# Mutating an antibody Fv against HypC

The starting design is an antibody Fv that sits across a loop and a helical stretch of the hydrogenase assembly protein HypC from Candidatus Gottesmanbacteria. All structures and outcomes here are computed predictions, with no experimental check.

Target sequence: MCFSIPAKIIAINGSSALIEGGKSVKIGKDLKVKKGEYLRVVGSVAVEKLSKTEGLKIRKLLKSLNN

Starting design: VH: QVQLQESGPGLVKPSETLSLTCTVSGGSINIVNYSWGWIRQPPGKGLEWIGSIYAPGYPEYNPSLKSRVTISVDTSKNQFSLKMNSMTAADTAVYYCARILYKYDSSSRGGLSSFFDYWGQGTLVTVSS VL: QSALTQPPSVSGAPGQRVAISCTGSSANSDFFEFVHWYQQLPRTAPKLLIYGDSKRPSGVPDRFSGSQSGTSASLVITGLQPEDEADYFCQSLDGFRDVRVFGTGTKVTVL

Predicted complex (target, then binder):
Amino acid sequence: MCFSIPAKIIAINGSSALIEGGKSVKIGKDLKVKKGEYLRVVGSVAVEKLSKTEGLKIRKLLKSLNN
Amino acid sequence: QVQLQESGPGLVKPSETLSLTCTVSGGSINIVNYSWGWIRQPPGKGLEWIGSIYAPGYPEYNPSLKSRVTISVDTSKNQFSLKMNSMTAADTAVYYCARILYKYDSSSRGGLSSFFDYWGQGTLVTVSS
Amino acid sequence: QSALTQPPSVSGAPGQRVAISCTGSSANSDFFEFVHWYQQLPRTAPKLLIYGDSKRPSGVPDRFSGSQSGTSASLVITGLQPEDEADYFCQSLDGFRDVRVFGTGTKVTVL
Repeated sequence: MCFSIPAKIIAINGSSALIEGGKSVKIGKDLKVKKGEYLRVVGSVAVEKLSKTEGLKIRKLLKSLNN
Repeated sequence: QVQLQESGPGLVKPSETLSLTCTVSGGSINIVNYSWGWIRQPPGKGLEWIGSIYAPGYPEYNPSLKSRVTISVDTSKNQFSLKMNSMTAADTAVYYCARILYKYDSSSRGGLSSFFDYWGQGTLVTVSS
Repeated sequence: QSALTQPPSVSGAPGQRVAISCTGSSANSDFFEFVHWYQQLPRTAPKLLIYGDSKRPSGVPDRFSGSQSGTSASLVITGLQPEDEADYFCQSLDGFRDVRVFGTGTKVTVL
């Protein structure tokens, strides 16, 4: 399984979030999120929230695993 | 092919508000994977990002300018706009509108990059009494 | 927003190789991800030259190449041509400060 890239939350609209790049994803009722936090997404569903610092570090790590 | 064109006044008095419009042709402003940005360049100097907006109406601003900048979109006219309050001589610059493309980089295994892929020709705004 | 530093100028004779560095400050280096490059010919708007560190858009000659390592990125022009005389800017996203940052700019002079 490839790691999904963490993406910044641009806006929250009910049970959905707009993430960086303009995609809309579903967020579950259990997942309390704020604009500017990061989401790990599988398909069209947010599966995990991350702090800004955690999200940015994971994005950098994923980039470094590619040549 | 998408084209962007800035329009608005070339002369603004100190303390007044700059109002610029960017008209997008050859493609819809309301599409995913894009946002729409404003950049300025003082004569003979470098480039500064002012802010950008996703077409549904979600702006992002350079924190250094955020208190006096508003970016908006009018999808029915295929346009987006910049308002900048409290202009001073230091705001004299060429103002560009540009499209921002968000692209997953397959070589980076899901890296997301964003860059200015199309630019308007620019419009000089002079702040002078 | 002087987080990306470039040399003010570089020069070379026609046919030579020139390189332009783009260096992030150590305070922000952990959060820069991809570097993009723009060419600005005299009295014109910037034009995308390289995106995603090293990718060339259609119509950009392969004598332009980009790379990135650590806190530094590089644009290389081989086979330098008179029409390459322009200003060159790198650009990245500071994800921590949420600022799109342009480099300080480099004037390329063809001798």

Numbering is sequential along each chain, and binder residues are marked heavy or light. Heavy N33, Y54, Y102 and L112 surround the target's E20–G22 loop region, while the tip of CDR-H3 reaches target N66. The light chain follows the basic helix from target K52 to K63, meeting it with acidic and aromatic side chains. Each candidate is made from the baseline, the best design so far.

## 1. Heavy Y102->L

Heavy Y102->L in CDR-H3 is predicted to weaken binding greatly. Leucine still lies against target E20 and G21, but heavy N33 and Y54 lose their hydrogen bonds to the target's G21 backbone, and heavy R109 comes close to the like-charged target K63. The tyrosine may help position the surrounding loops, and it stays.

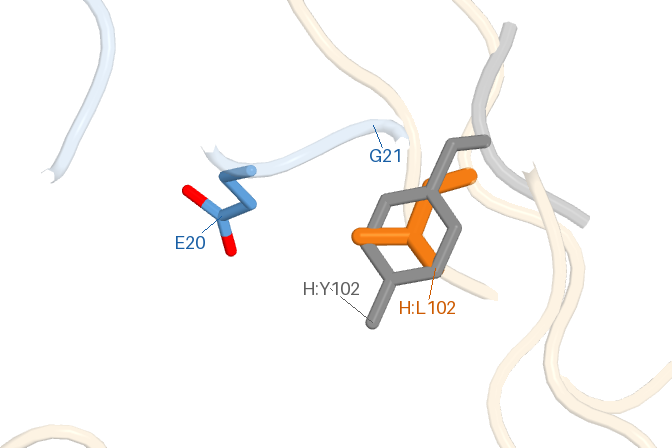
Heavy Y102->L beside target E20 and G21, with the old side chain gray, the new one orange and target residues blue. Only one of the repeated predictions is pictured each time, with dashes for its possible hydrogen bonds; the discussion ignores those that don't recur across predictions.

## 2. Light F31->Y

Predicted affinity rises with light F31->Y in CDR-L1. Either ring rests on target L56, so the contacts don't explain the gain, though a hydroxyl could suit a partly exposed ring edge. This becomes the baseline.

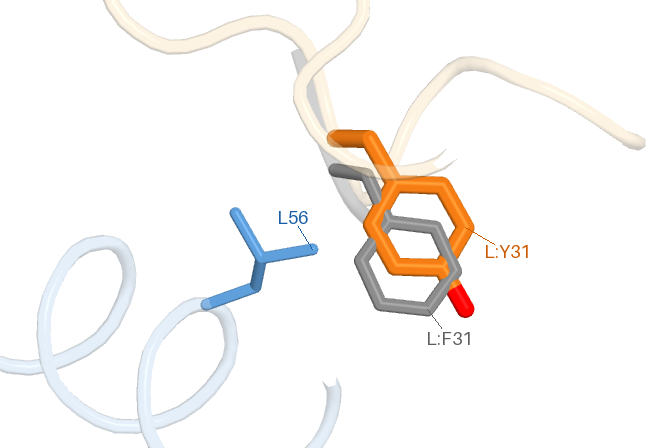
Light F31->Y next to target L56.

## 3. Light G95->D

Light G95->D in CDR-L3 is expected to hurt badly. Glycine only grazes target Y38, K52 and L56, and with aspartate the complex cannot be placed reliably. An acid looks attractive near a lysine, but there may be little room for a side chain.

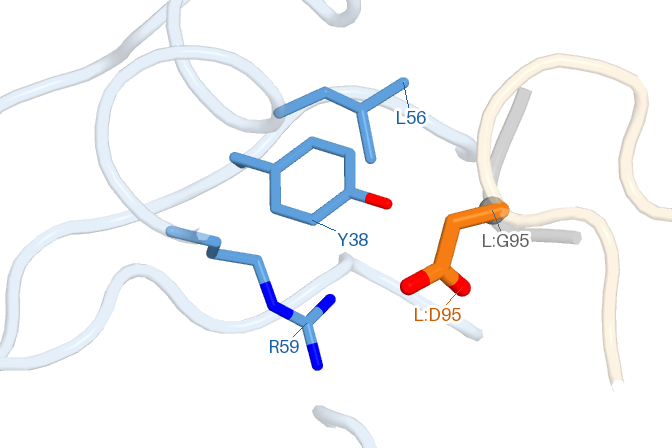
Light G95->D with target Y38, L56 and R59.

## 4. Light D98->Q

With light D98->Q, also in CDR-L3, predicted affinity falls steeply. Aspartate forms salt bridges with target K8 and K52, linking a strand to the helix. The glutamine variant yields no trustworthy binding arrangement, plausibly because a neutral amide cannot balance those lysines.

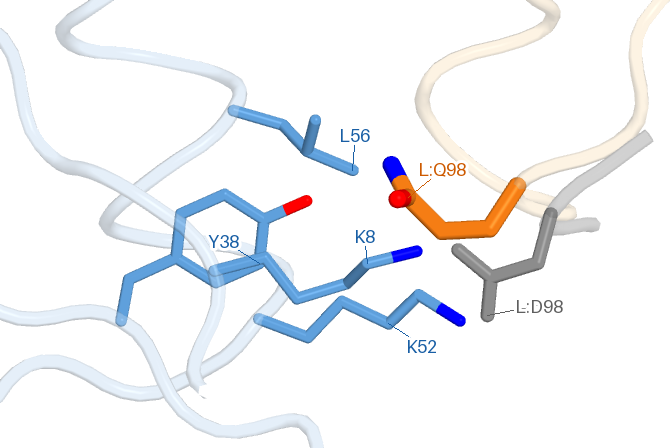
Light D98->Q laid onto the baseline's pose, with target K8, Y38, K52 and L56.

## 5. Light G95->F

Light G95->F is inferior to the baseline by the score. Where glycine hardly reaches the target, phenylalanine presses against its P6, Y38, K52, G55, L56 and R59. The Fv shifts, however: heavy N33 and Y54 lose their hydrogen bonds to target G21, and heavy Y54 engages target E20 instead. The added contact seems to cost the fit elsewhere.

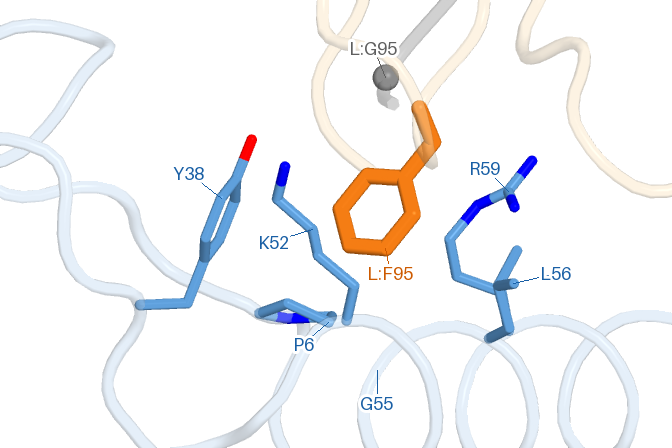
Light G95->F among target P6, Y38, K52, G55, L56 and R59.

## 6. Light D98->N

Light D98->N is predicted to weaken binding severely. Asparagine is nearly the shape of the aspartate that pairs with target K8 and K52, yet the modelled placement is again uncertain. Since both short and long amides fail, negative charge is probably what matters.

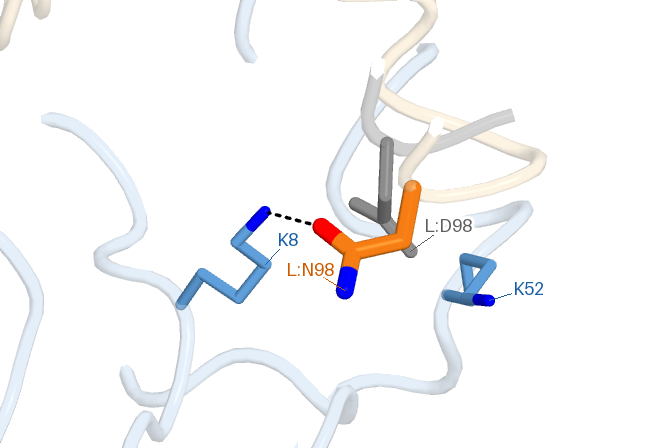
Light D98->N with target K8 and K52.

## 7. Heavy Y102->M

Predicted affinity falls sharply for heavy Y102->M. Methionine keeps the contact with target G21 but gives up target E20, and heavy Y54 comes away from target G21 and G22. A flexible chain apparently cannot brace this region as the flat ring does.

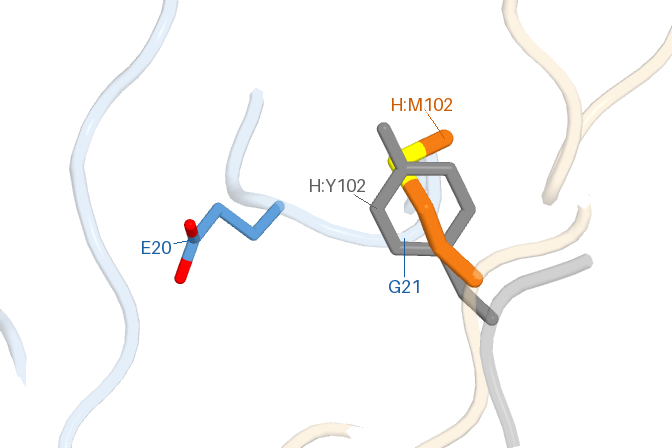
Heavy Y102->M near target E20 and G21.

## 8. Light G95->L

Light G95->L is expected to hurt. Leucine reaches target L56 and R59, and light D30 gains contact with target K60, but light E33 no longer lies against target R59. With acidic, aromatic and aliphatic replacements all losing, glycine's small size or backbone freedom looks valuable.

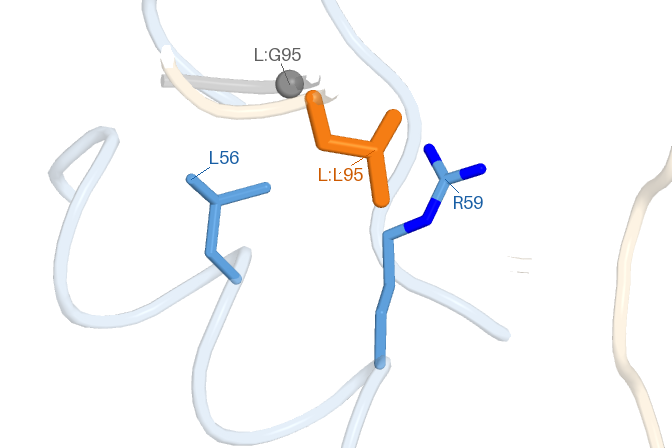
Light G95->L against target L56 and R59.

## 9. Heavy N33->G

Heavy N33->G in CDR-H1 is predicted to strengthen binding. The hydrogen bond to target G21 runs backbone to backbone, so it survives removal of the side chain. No new contact accounts for the gain; glycine may simply adopt the required conformation more easily. It joins light Y31 in the baseline.

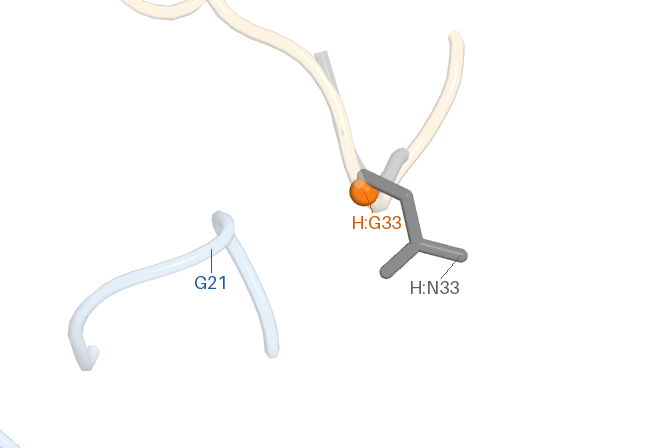
Heavy N33->G beside target G21.

## 10. Heavy V32->I

The neighbouring mutation, heavy V32->I, is far inferior by the score. Valine skims target G21, G22 and K23, whereas isoleucine settles against target G22. That small difference doesn't explain so large a drop, although the extra carbon could crowd a close approach between backbones.

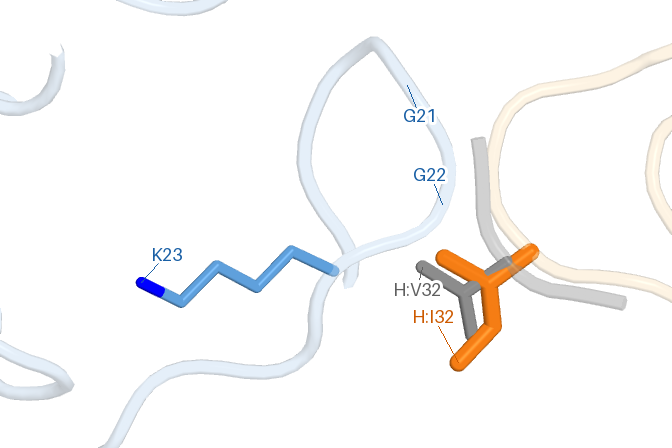
Heavy V32->I with target G21, G22 and K23.

## 11. Heavy L112->Y

Predicted affinity falls with heavy L112->Y in CDR-H3. Leucine touches target E20 while its backbone hydrogen-bonds to target R59. Tyrosine keeps the former contact and adds a hydrogen bond to the target's E20 backbone, but the bond to target R59 goes, and light F96 leaves target L56. Gaining on the loop seems not to repay loosening the helix.

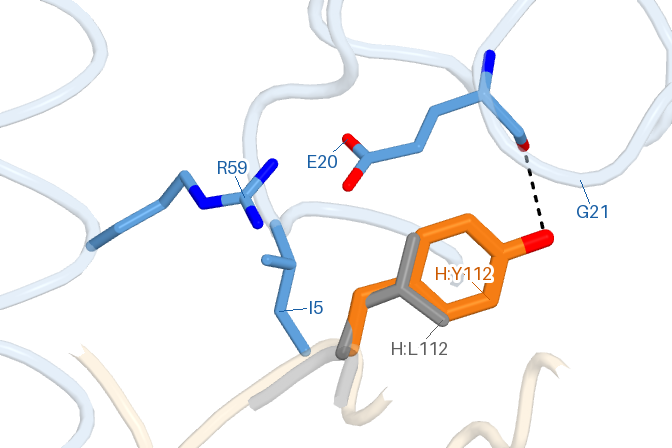
Heavy L112->Y among target I5, E20, G21 and R59.

## 12. Heavy G33->Q

Heavy G33->Q is expected to hurt a great deal. The backbone hydrogen bond to target G21 gives way to a faint touch, and heavy Y54 loses its seat on target G21 and G22. Glycine, asparagine and glutamine rank in that order, suggesting that smaller is better here.

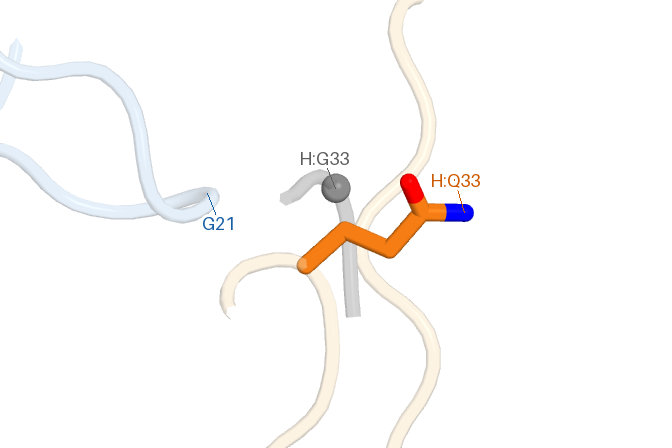
Heavy G33->Q near target G21.

## 13. Heavy R109->F

At the tip of CDR-H3, heavy R109->F is expected to help. In the baseline, arginine leans only on target L65. Phenylalanine nestles among target F3, L62, L65 and N66, with a hydrogen bond from its backbone to the last of these. Heavy S107 also closes on target N66, though heavy Y104 leaves target I5.

This largely hydrophobic patch probably suits a ring better than a positive charge, especially beside a basic helix. The mutation is carried forward.

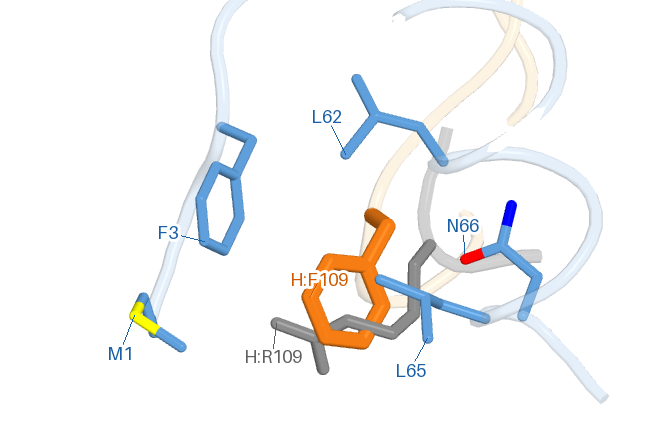
Heavy R109->F with target M1, F3, L62, L65 and N66.

## 14. Heavy L112->P

Heavy L112->P is predicted to weaken binding. Proline contacts target E20 and R59, but the backbone hydrogen bond to the latter disappears, as it does with tyrosine. Heavy Y104 gains a bond to the target's E20 backbone, while heavy S107 loses target N66 and heavy F109 loses target L65. Proline's constrained backbone may reshape CDR-H3.

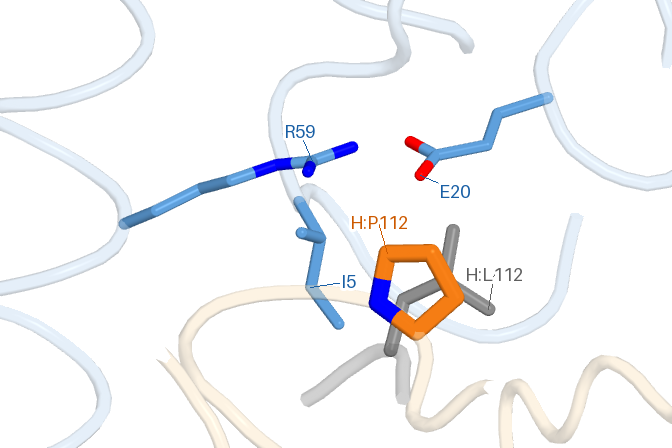
Heavy L112->P beside target I5, E20 and R59.

## 15. Heavy Y102->L

On the current baseline, heavy Y102->L is again far inferior by the score. Leucine retains target E20 and G21, but now heavy F109 slips off target L62 and N66, and heavy S107 no longer rests against target N66. The losses once more appear at other positions, which suggests a supporting role for tyrosine.

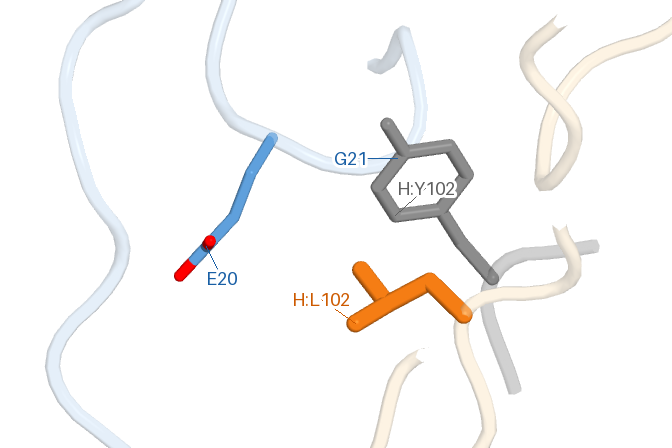
Heavy Y102->L with target E20 and G21.

## 16. Heavy Y102->T

Predicted affinity falls with heavy Y102->T. The short threonine reaches target G21 but not E20. Heavy Y104 picks up target I5 and the E20 backbone, and light D30 meets target K60, but heavy S107 loses target N66 and heavy F109 loses target L62. The new contacts may explain why the drop is milder than with leucine. The baseline keeps tyrosine.

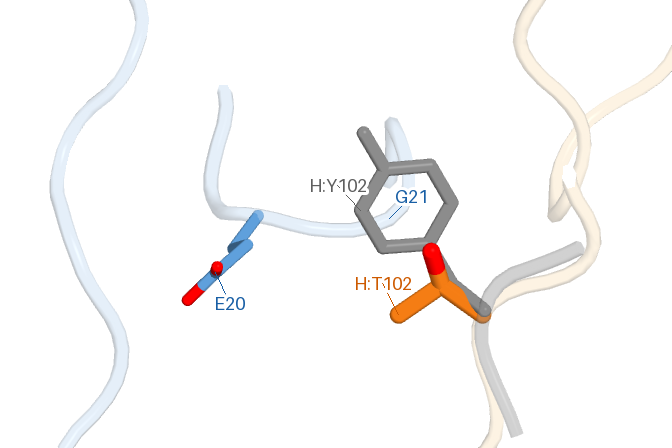
Heavy Y102->T near target E20 and G21.

## The best design and what HypC wants

Candidate 13 is the best overall, combining light F31->Y + heavy N33->G + heavy R109->F. It is far superior to the start by the score, and its interface is confidently predicted.

Final design: VH: QVQLQESGPGLVKPSETLSLTCTVSGGSINIVGYSWGWIRQPPGKGLEWIGSIYAPGYPEYNPSLKSRVTISVDTSKNQFSLKMNSMTAADTAVYYCARILYKYDSSSFGGLSSFFDYWGQGTLVTVSS VL: QSALTQPPSVSGAPGQRVAISCTGSSANSDYFEFVHWYQQLPRTAPKLLIYGDSKRPSGVPDRFSGSQSGTSASLVITGLQPEDEADYFCQSLDGFRDVRVFGTGTKVTVL

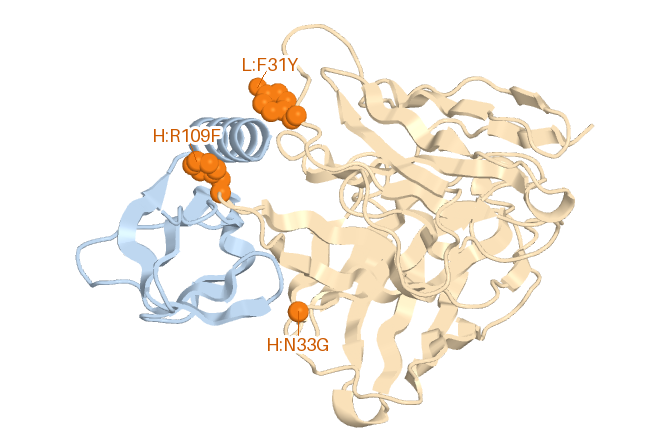
The whole final complex, with the target pale blue, the binder pale orange and side chains that differ from the start as orange spheres.

At the target's E20–G22 loop, the predictions favor close backbone contact framed by aromatics: glycine at heavy 33, tyrosine at heavy 102, and valine over isoleucine at heavy 32. Leucine at heavy 112 links this loop to target R59, and both tyrosine and proline lose that hydrogen bond. The patch around target F3, L62 and L65 favors phenylalanine over arginine at heavy 109.

Along the basic surface, the predictions favor a negative charge at light 98 for target K8 and K52, tyrosine at light 31 against target L56, and glycine at light 95. Heavy Y54 and Y58 also carry the modelled interface, as do salt bridges from heavy E60, light D30, light E33 and light D53, though no candidate tests them.

The predicted changes to avoid are neutralizing light D98, replacing the ring at heavy 102, and adding bulk at light 95 or heavy 32 and 33. A side chain that touches more of the target can still lower predicted affinity when contacts elsewhere give way.